# Reading a nanobody's interface with Hsp15

The target is the heat shock protein Hsp15 from Rhodobacterales: MARRAKKGGGTAAPNQNGSPDEDTDSPDSCRIDKWLFYTRFFKTRSLATEMITKGRLRINGQRQPKPGHAVRPGDTLTFPMAKETRVIRVGSIATRRGPAAEAQSHYTDLAPPPDATLSPLE

The starting binder is a 116-residue nanobody: QVQLQESGGGLVQPGGSLRLSCAASGDISRFFLDGWYRQSPGKQRELVATIFSSGRTAHVYSVKGRFTISRENAKNAWYLQMNSLKPEDTGVYYCHAMDRDLDGSWGQGTQVTVSS

This is the structural model for those sequences.
């Protein structure tokens, strides 16, 4: 068994860096800022992070300012975009930023834009 | 400040019906959306149905066709008609309202129990 030399140096300076929340992705969760980027709601992860830290995101009706918060299938997201508020139900966890059709397969838009996805019943 | 109060919960057999009501203490025309959430034991609170200020509605798939959300602006209230209830519908149901600034108000919750 290889032993680490950690026991020999009780004088190591503590490192209090504000490390980013690096969650390990799994089939049933990932960081909400990654998910919003992967599903093409935001052009960059940093734009998603900024919206979240400004307190504009609701998950299941509750404000969530932590961009590293885990999102799961079944969560409902409410957040502003340029001209409209989006209401999105998470269907699955995206593992990459793929093409638009792949991105859309990961969610249901509960409040679609009026002109892009009009139902005959509207 | 607008207060929300739920009523209409209770114990019902599978296949039964309940009608939940949410009464607001003030004018609901300021809300961008009104809705119902539920929380089952050991799970997170989840959306069940929402009605937008336009009158448009949305329901999650598991309740579509069984539950109907509606609103009466003159009574400052909205409702959830729940038909064909299943044991998996058991939980605490919360009414929720959100204004255009995404500031939300919650009711206290009403228990719905569907037991065979």
């Amino acid at each position: 068994m290889a032993r680490r030399a950690k026991k020999g140096g009780g004088t190591a300076a503590p490192n209090q860096n504000g490390s980013p929340d690096e969650d390990t992705d799994s089939p049933d969760s990932c960081r909400i800022d990654k998910w919003l980027f992967y599903t093409r709601f935001f052009k960059t992860r940093s734009l998603a992070t900024e919206m979240i830290t400004k307190g504009r995101l609701r998950i299941n009706g509750q404000r969530q300012p932590k961009p590293g918060h885990a999102v799961r299938p079944g969560d409902t997201l409410t957040f502003p975009m340029a001209k409209e508020t989006r209401v999105i139900r998470v269907g699955s966890i995206a593992t990459r930023r793929g093409p638009a059709a792949e991105a859309q397969s990961h969610y249901t838009d509960l409040a679609p834009p009026p002109d892009a996805t009009l139902s005959p019943l509207e | 400040q607008v207060q929300l109060q739920e009523s209409g919960g209770g114990l019902v057999q599978p296949g039964g019906s309940l009608r939940l009501s949410c009464a607001a203490s003030g004018d609901i025309s300021r809300f961008f959306l009104d809705g119902w959430y539920r929380q089952s034991p050991g799970k997170q609170r989840e959306l069940v149905a929402t009605i937008f200020s336009s009158g448009r509605t949305a329901h999650v798939y598991s309740v579509k066709g069984r539950f109907t959300i509606s609103r009466e602006n003159a009574k400052n209230a909205w409702y959830l008609q729940m038909n064909s209830l299943k044991p998996e519908d058991t939980g605490v149901y919360y009414c929720h309202a959100m204004d255009r600034d995404l500031d939300g108000s919650w009711g206290q919750g009403t228990q719905v129990t569907v037991s065979s």

The site on Hsp15 combines strand residues, including Thr76, Thr78, Thr85, Val87 and Arg89, with loop residues around Arg58 to Arg63 and Leu110 to Pro112. The nanobody meets it with all three CDR loops and part of its framework. Numbering is sequential along each chain and follows no antibody scheme.

Every structure and outcome here is a computed prediction, untested by experiment. Each variant is built on and compared with the working design, the best so far.

## Variant 1

Leu33Ala, in CDR1, makes the modelled interaction stronger. The leucine only grazes the target's Val87, and alanine makes no lasting contact. Elsewhere, binder Phe32, Phe52 and Leu102 gain contact with target Val87, Leu110 and Thr85 respectively, so the smaller residue may let them settle closer. This becomes the working design.

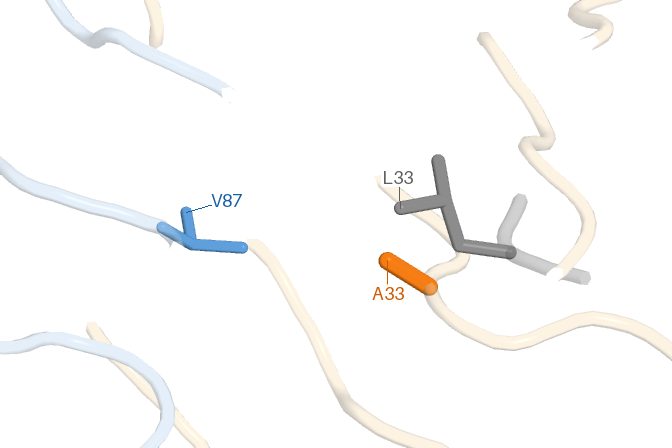
Leu33Ala beside target Val87, with the old side chain gray, the new one orange and target residues blue. Throughout, dashed lines are the polar contacts of just the one model drawn; the text follows the consensus of the predictions, so the two can differ.

## Variant 2

With Arg56Glu in CDR2, the modelled interaction gets much weaker. Arginine lies against the target's Pro112, whereas the glutamate variant cannot be placed reliably. A shorter, negatively charged side chain may be a poor partner for this nonpolar loop.

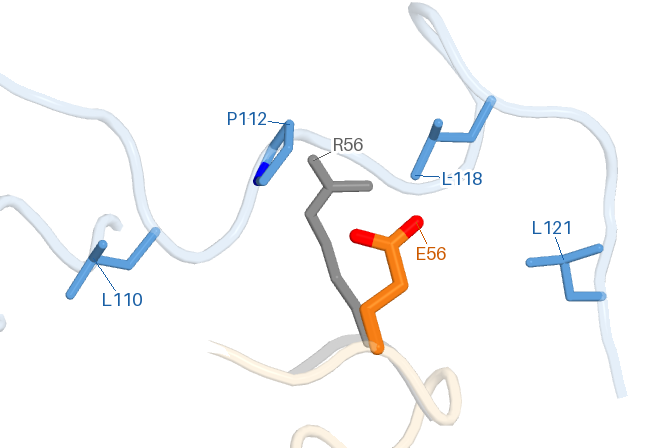
Arg56Glu laid onto the earlier pose, near target Leu110 and Pro112.

## Variant 3

Phe52Gln/Ala58Glu/Leu102His weakens the modelled interaction sharply and leaves no dependable binding pose. In the working design, CDR2's Phe52 covers target Val87, Leu110 and Ala111, and Ala58 also touches Leu110. CDR3's Leu102 rests against target Thr78 to Pro80 and Thr85. All three become more polar, which plausibly spoils that packing, but their effects cannot be separated.

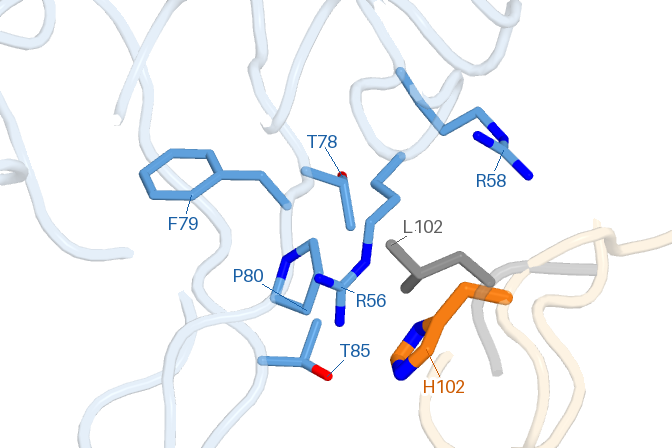
Leu102His laid onto the earlier pose, among target Arg58, Phe79, Pro80 and Thr85.

## Variant 4

Phe52Tyr/Arg56Lys/Arg100Asn also gives a much weaker modelled interaction, with an uncertain pose. Tyrosine keeps the ring that faces target Val87, lysine keeps the charge beside target Pro112, and CDR3's Arg100 only brushes target Thr85 to begin with. The contacts do not explain so large a loss from such mild changes.

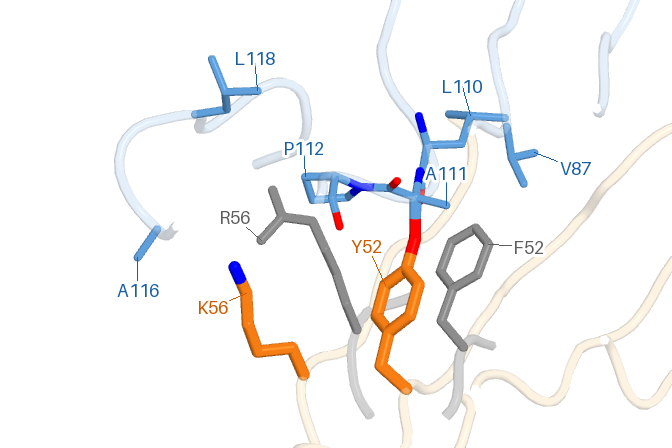
Phe52Tyr and Arg56Lys near target Val87, Leu110 and Pro112.

## Variant 5

Under Phe32Val/Phe52Met/Ser54Asp, the modelled interaction is far weaker and the binder finds no reliable placement. Both rings flanking the target's Val87 go, while a charge replaces a serine that skims target Leu121. Valine and methionine are nonpolar, so shape may matter as well as hydrophobicity.

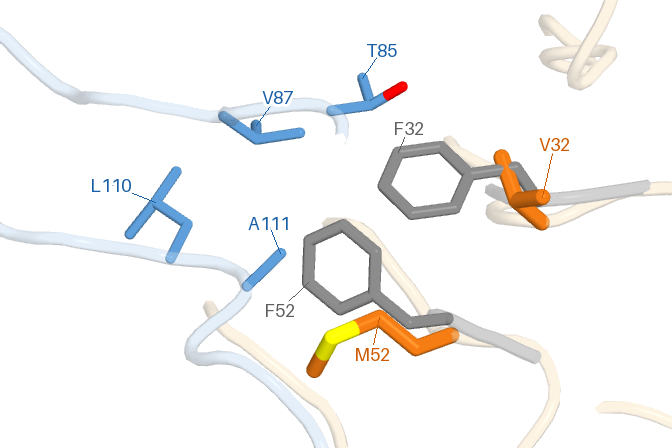
Phe32Val and Phe52Met laid onto the earlier pose, with target Thr85, Val87 and Leu110.

## Variant 6

Phe32Leu/Phe52Ile/Asp103Thr leaves the modelled interaction much weaker, again without a trustworthy pose. Branched side chains may not reproduce the flat rings over target Thr85 and Val87. The CDR3 aspartate, lightly touching target Arg58, changes too and could contribute.

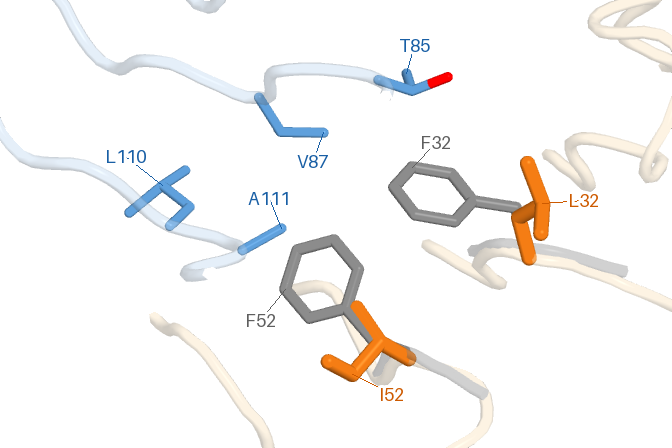
Phe32Leu and Phe52Ile laid onto the earlier pose, with target Thr85, Val87 and Ala111.

## Variant 7

Ala33Leu/Ala58Trp/Met98Leu strengthens the modelled interaction. The binder's new tryptophan keeps alanine's contact with target Leu110 and extends to Arg89, whose long side chain suits a broad ring. In CDR3, Leu98 takes over methionine's place against target Arg58 and Thr78, while the restored Leu33 again grazes Val87.

The binder repositions, gaining a backbone hydrogen bond from Leu102 and a salt bridge from Asp103, both to target Arg63. Its Trp106 also hydrogen-bonds to the backbone of target Gly61. No single substitution can be credited, and all three carry forward.

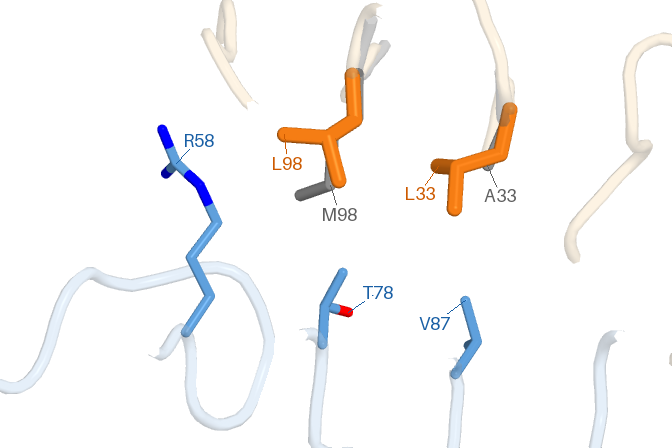
Met98Leu and Ala33Leu with target Arg58, Thr78 and Val87.

## Variant 8

Leu98His alone makes the modelled interaction much weaker. Leucine fits against target Arg58 and Thr78, but histidine only skims Thr78. The binder moves, with Phe32 leaving target Val87 and Leu102 losing target Phe79 and its bond to Arg63. This spot seems to prefer an aliphatic side chain to a polar ring.

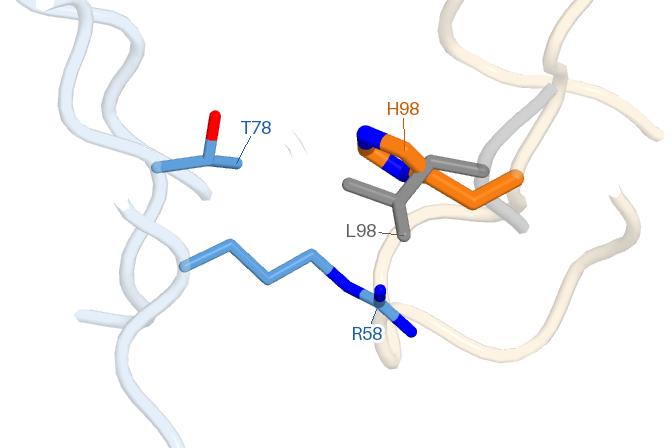
Leu98His beside target Arg58 and Thr78.

## Variant 9

The modelled interaction gets stronger with Arg30Ser/Ser53Gly/Arg56His. Binder positions 30 and 53 make no consistent target contact before or after. His56 trades arginine's contact with target Pro112 for a hydrogen bond to the Leu110 backbone. That bond may help, though the substitutions are not tested apart. Binder Leu102 loses target Phe79 and Trp106 loses its hydrogen bond, yet this becomes the working design.

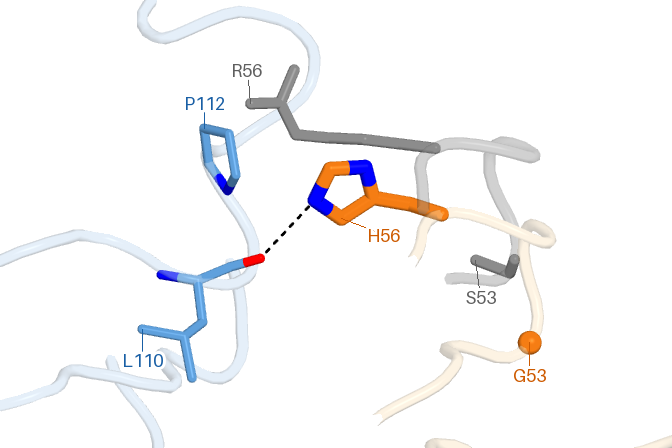
Arg56His and Ser53Gly near target Leu110 and Pro112.

## Variant 10

Phe32Leu/Phe52Trp/Leu102Ile greatly weakens the modelled interaction, leaving the pose unresolved. All three positions stay hydrophobic but change shape where the binder meets target Thr85 and Val87. A close fit may be disturbed, though which change matters is unclear.

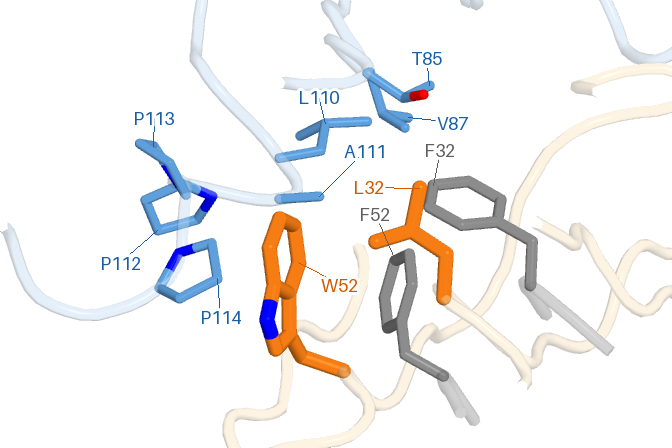
Phe32Leu and Phe52Trp near target Thr85, Val87, Leu110 and Ala111.

## Variant 11

Phe52Leu, by itself, yields a far weaker modelled interaction. Leucine keeps target Ala111 but loses Val87 and Leu110, suggesting it cannot span the patch as phenylalanine does. Binder Leu33 closes on Val87, but Leu98 leaves target Arg58, and framework Tyr37 loses a hydrogen bond to the target's Gly61 backbone.

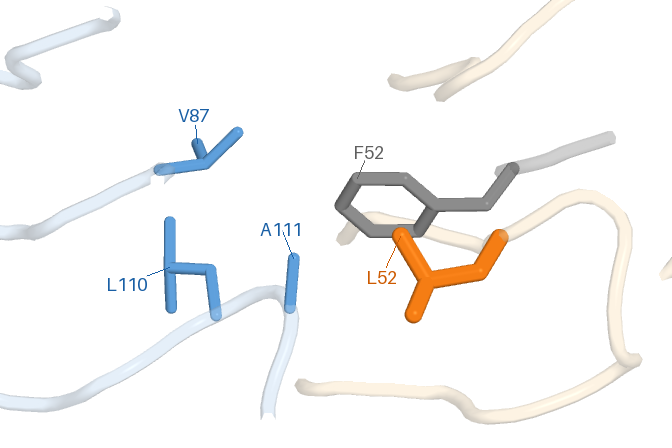
Phe52Leu facing target Val87, Leu110 and Ala111.

## Variant 12

With Phe32Tyr/Phe52Ser/Leu98Phe, the modelled interaction weakens markedly. Tyr32 adds a hydrogen bond to the target's Thr85 backbone but gives up Val87. Ser52 hardly reaches target Leu110, and Phe98 retains only Thr78. The binder shifts, bringing Leu33 onto Val87 and Leu110 and breaking Tyr37's bond. The gains apparently cannot replace the lost packing.

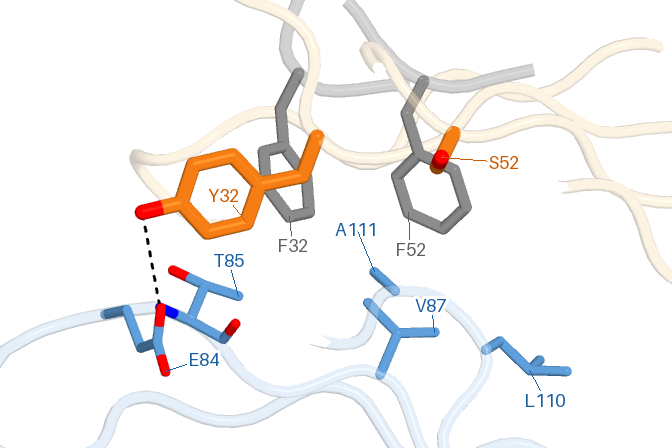
Phe32Tyr and Phe52Ser with target Thr85, Val87 and Leu110.

## Variant 13

Leu102Arg makes the modelled interaction much weaker. The residue's backbone still bonds to target Arg58, but its bond to Arg63 and its contact with Thr85 disappear, as does binder Tyr37's hydrogen bond. A positive charge is probably unwelcome near these target arginines.

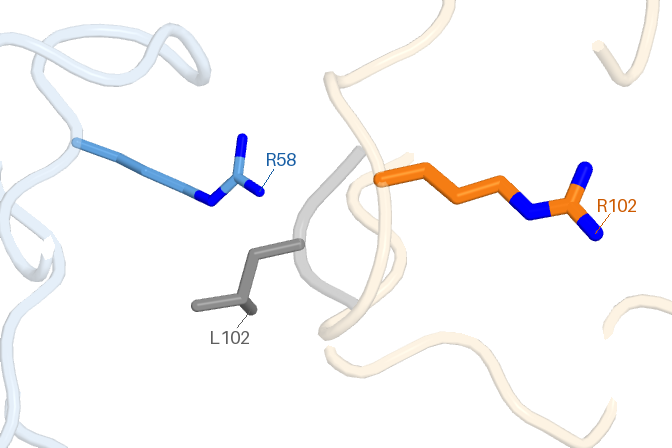
Leu102Arg beside target Arg58, with the old binder laid onto the new pose.

## Variant 14

A far weaker modelled interaction follows Phe32Asn/Leu98Gln/Leu102Met. Met102 keeps its backbone bonds and spreads over more of the target, including Phe79 and Pro80. However, Asn32 and Gln98 make only glancing contacts where their predecessors sat firmly, which likely outweighs that gain. Binder Leu33 gains target Val87, while Tyr37's bond is lost.

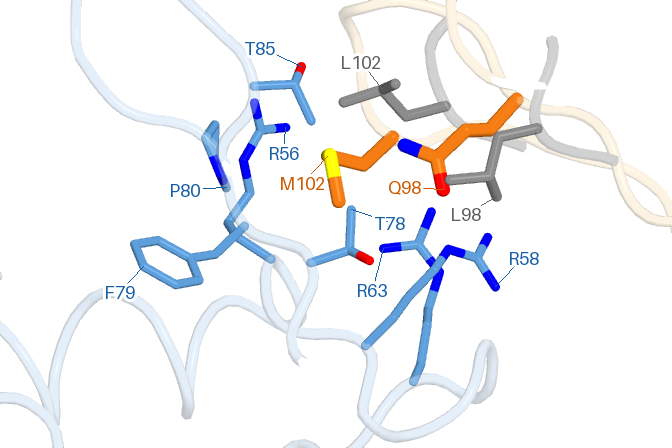
Leu102Met and Leu98Gln among target Arg58, Arg63, Thr78 and Phe79.

## Variant 15

Ser30Arg/His56Arg/Leu98Gln weakens the modelled interaction greatly. Arg30 stays clear of the target, and binder Arg56 keeps the bond to target Leu110 while regaining Pro112. Gln98 only brushes target Arg58 and Thr78, binder Phe52 leaves target Val87, and Tyr37's bond breaks. Both arginines occur in earlier working designs, making glutamine the likeliest cause.

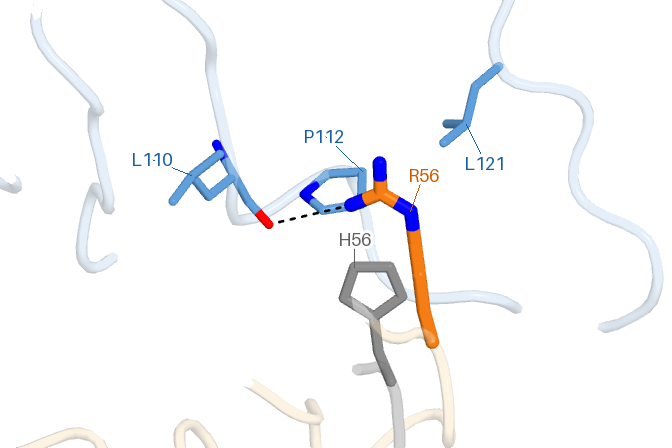
His56Arg near target Leu110, Pro112 and Leu121.

## Variant 16

Leu33Glu/Phe52Lys/Asp103Ile produces a much weaker modelled interaction and no credible pose. It puts charges at two positions beside the target's nonpolar Val87 and removes the aspartate paired with target Arg63. Any of these could be costly.

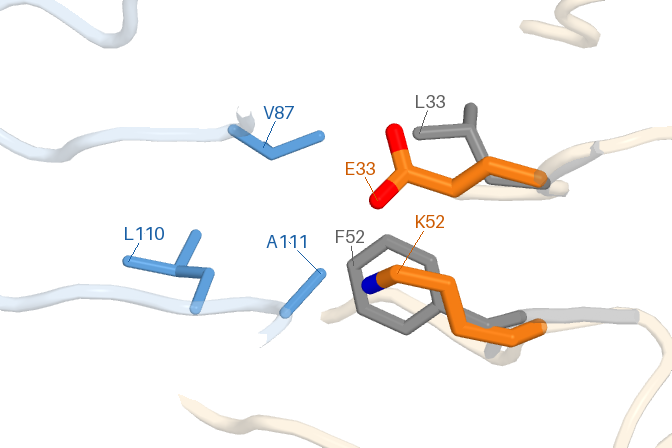
Leu33Glu and Phe52Lys laid onto the earlier pose, with target Val87, Leu110 and Ala111.

## Variant 17

Phe52Trp/Leu102Phe/Asp103Ser leaves the modelled interaction far weaker. The larger rings reach further, Trp52 to target Pro112 and Phe102 to target Arg56, Phe79 and Pro80. But target Arg63 loses both its salt bridge and its backbone hydrogen bond, binder Phe32 leaves target Val87, and Tyr37's bond goes. Wider coverage seemingly does not compensate.

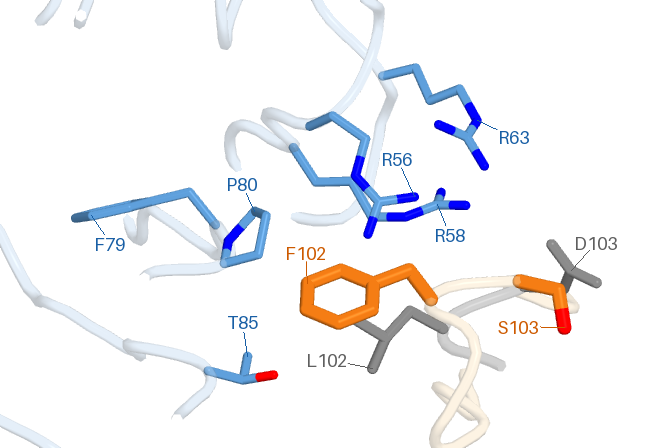
Leu102Phe and Asp103Ser among target Arg58, Arg63, Phe79 and Pro80.

## What Hsp15 wants from a binder

The best design overall is variant 9: QVQLQESGGGLVQPGGSLRLSCAASGDISSFFLDGWYRQSPGKQRELVATIFGSGHTWHVYSVKGRFTISRENAKNAWYLQMNSLKPEDTGVYYCHALDRDLDGSWGQGTQVTVSS

It differs from the start by Arg30Ser/Ser53Gly/Arg56His/Ala58Trp/Met98Leu. Its modelled interaction is much stronger, and its interface is confidently predicted.

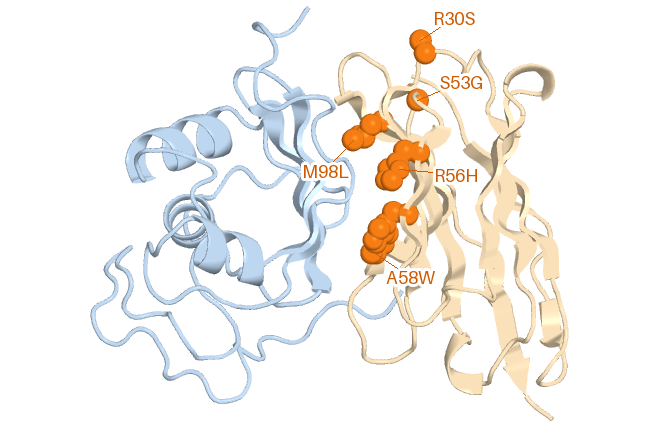
The final complex, with the target pale blue, the binder pale orange and side chains that differ from the start as orange spheres.

The predictions favor phenylalanine at binder position 52, spanning target Val87, Leu110 and Ala111, with Phe32 alongside on Thr85 and Val87. Nearby, they favor Trp58 over target Arg89 and Leu110, and His56 bonding to the Leu110 backbone, although both arrive with other substitutions.

In CDR3, they favor an aliphatic residue at 98 against target Arg58 and Thr78, Leu102 with its backbone bonded to target Arg58 and Arg63, and an acidic Asp103 paired with Arg63. Framework Tyr37, Leu47 and Trp106 complete the interface at target Asn60, Gly61 and Thr76.

The clearest things to avoid, each tested alone, are leucine at binder position 52, glutamate at 56, histidine at 98 and arginine at 102. Every variant that replaces Phe32 or Phe52 fares much worse, and the predictions give little reward for extra surface contact when the existing packing and polar bonds are lost.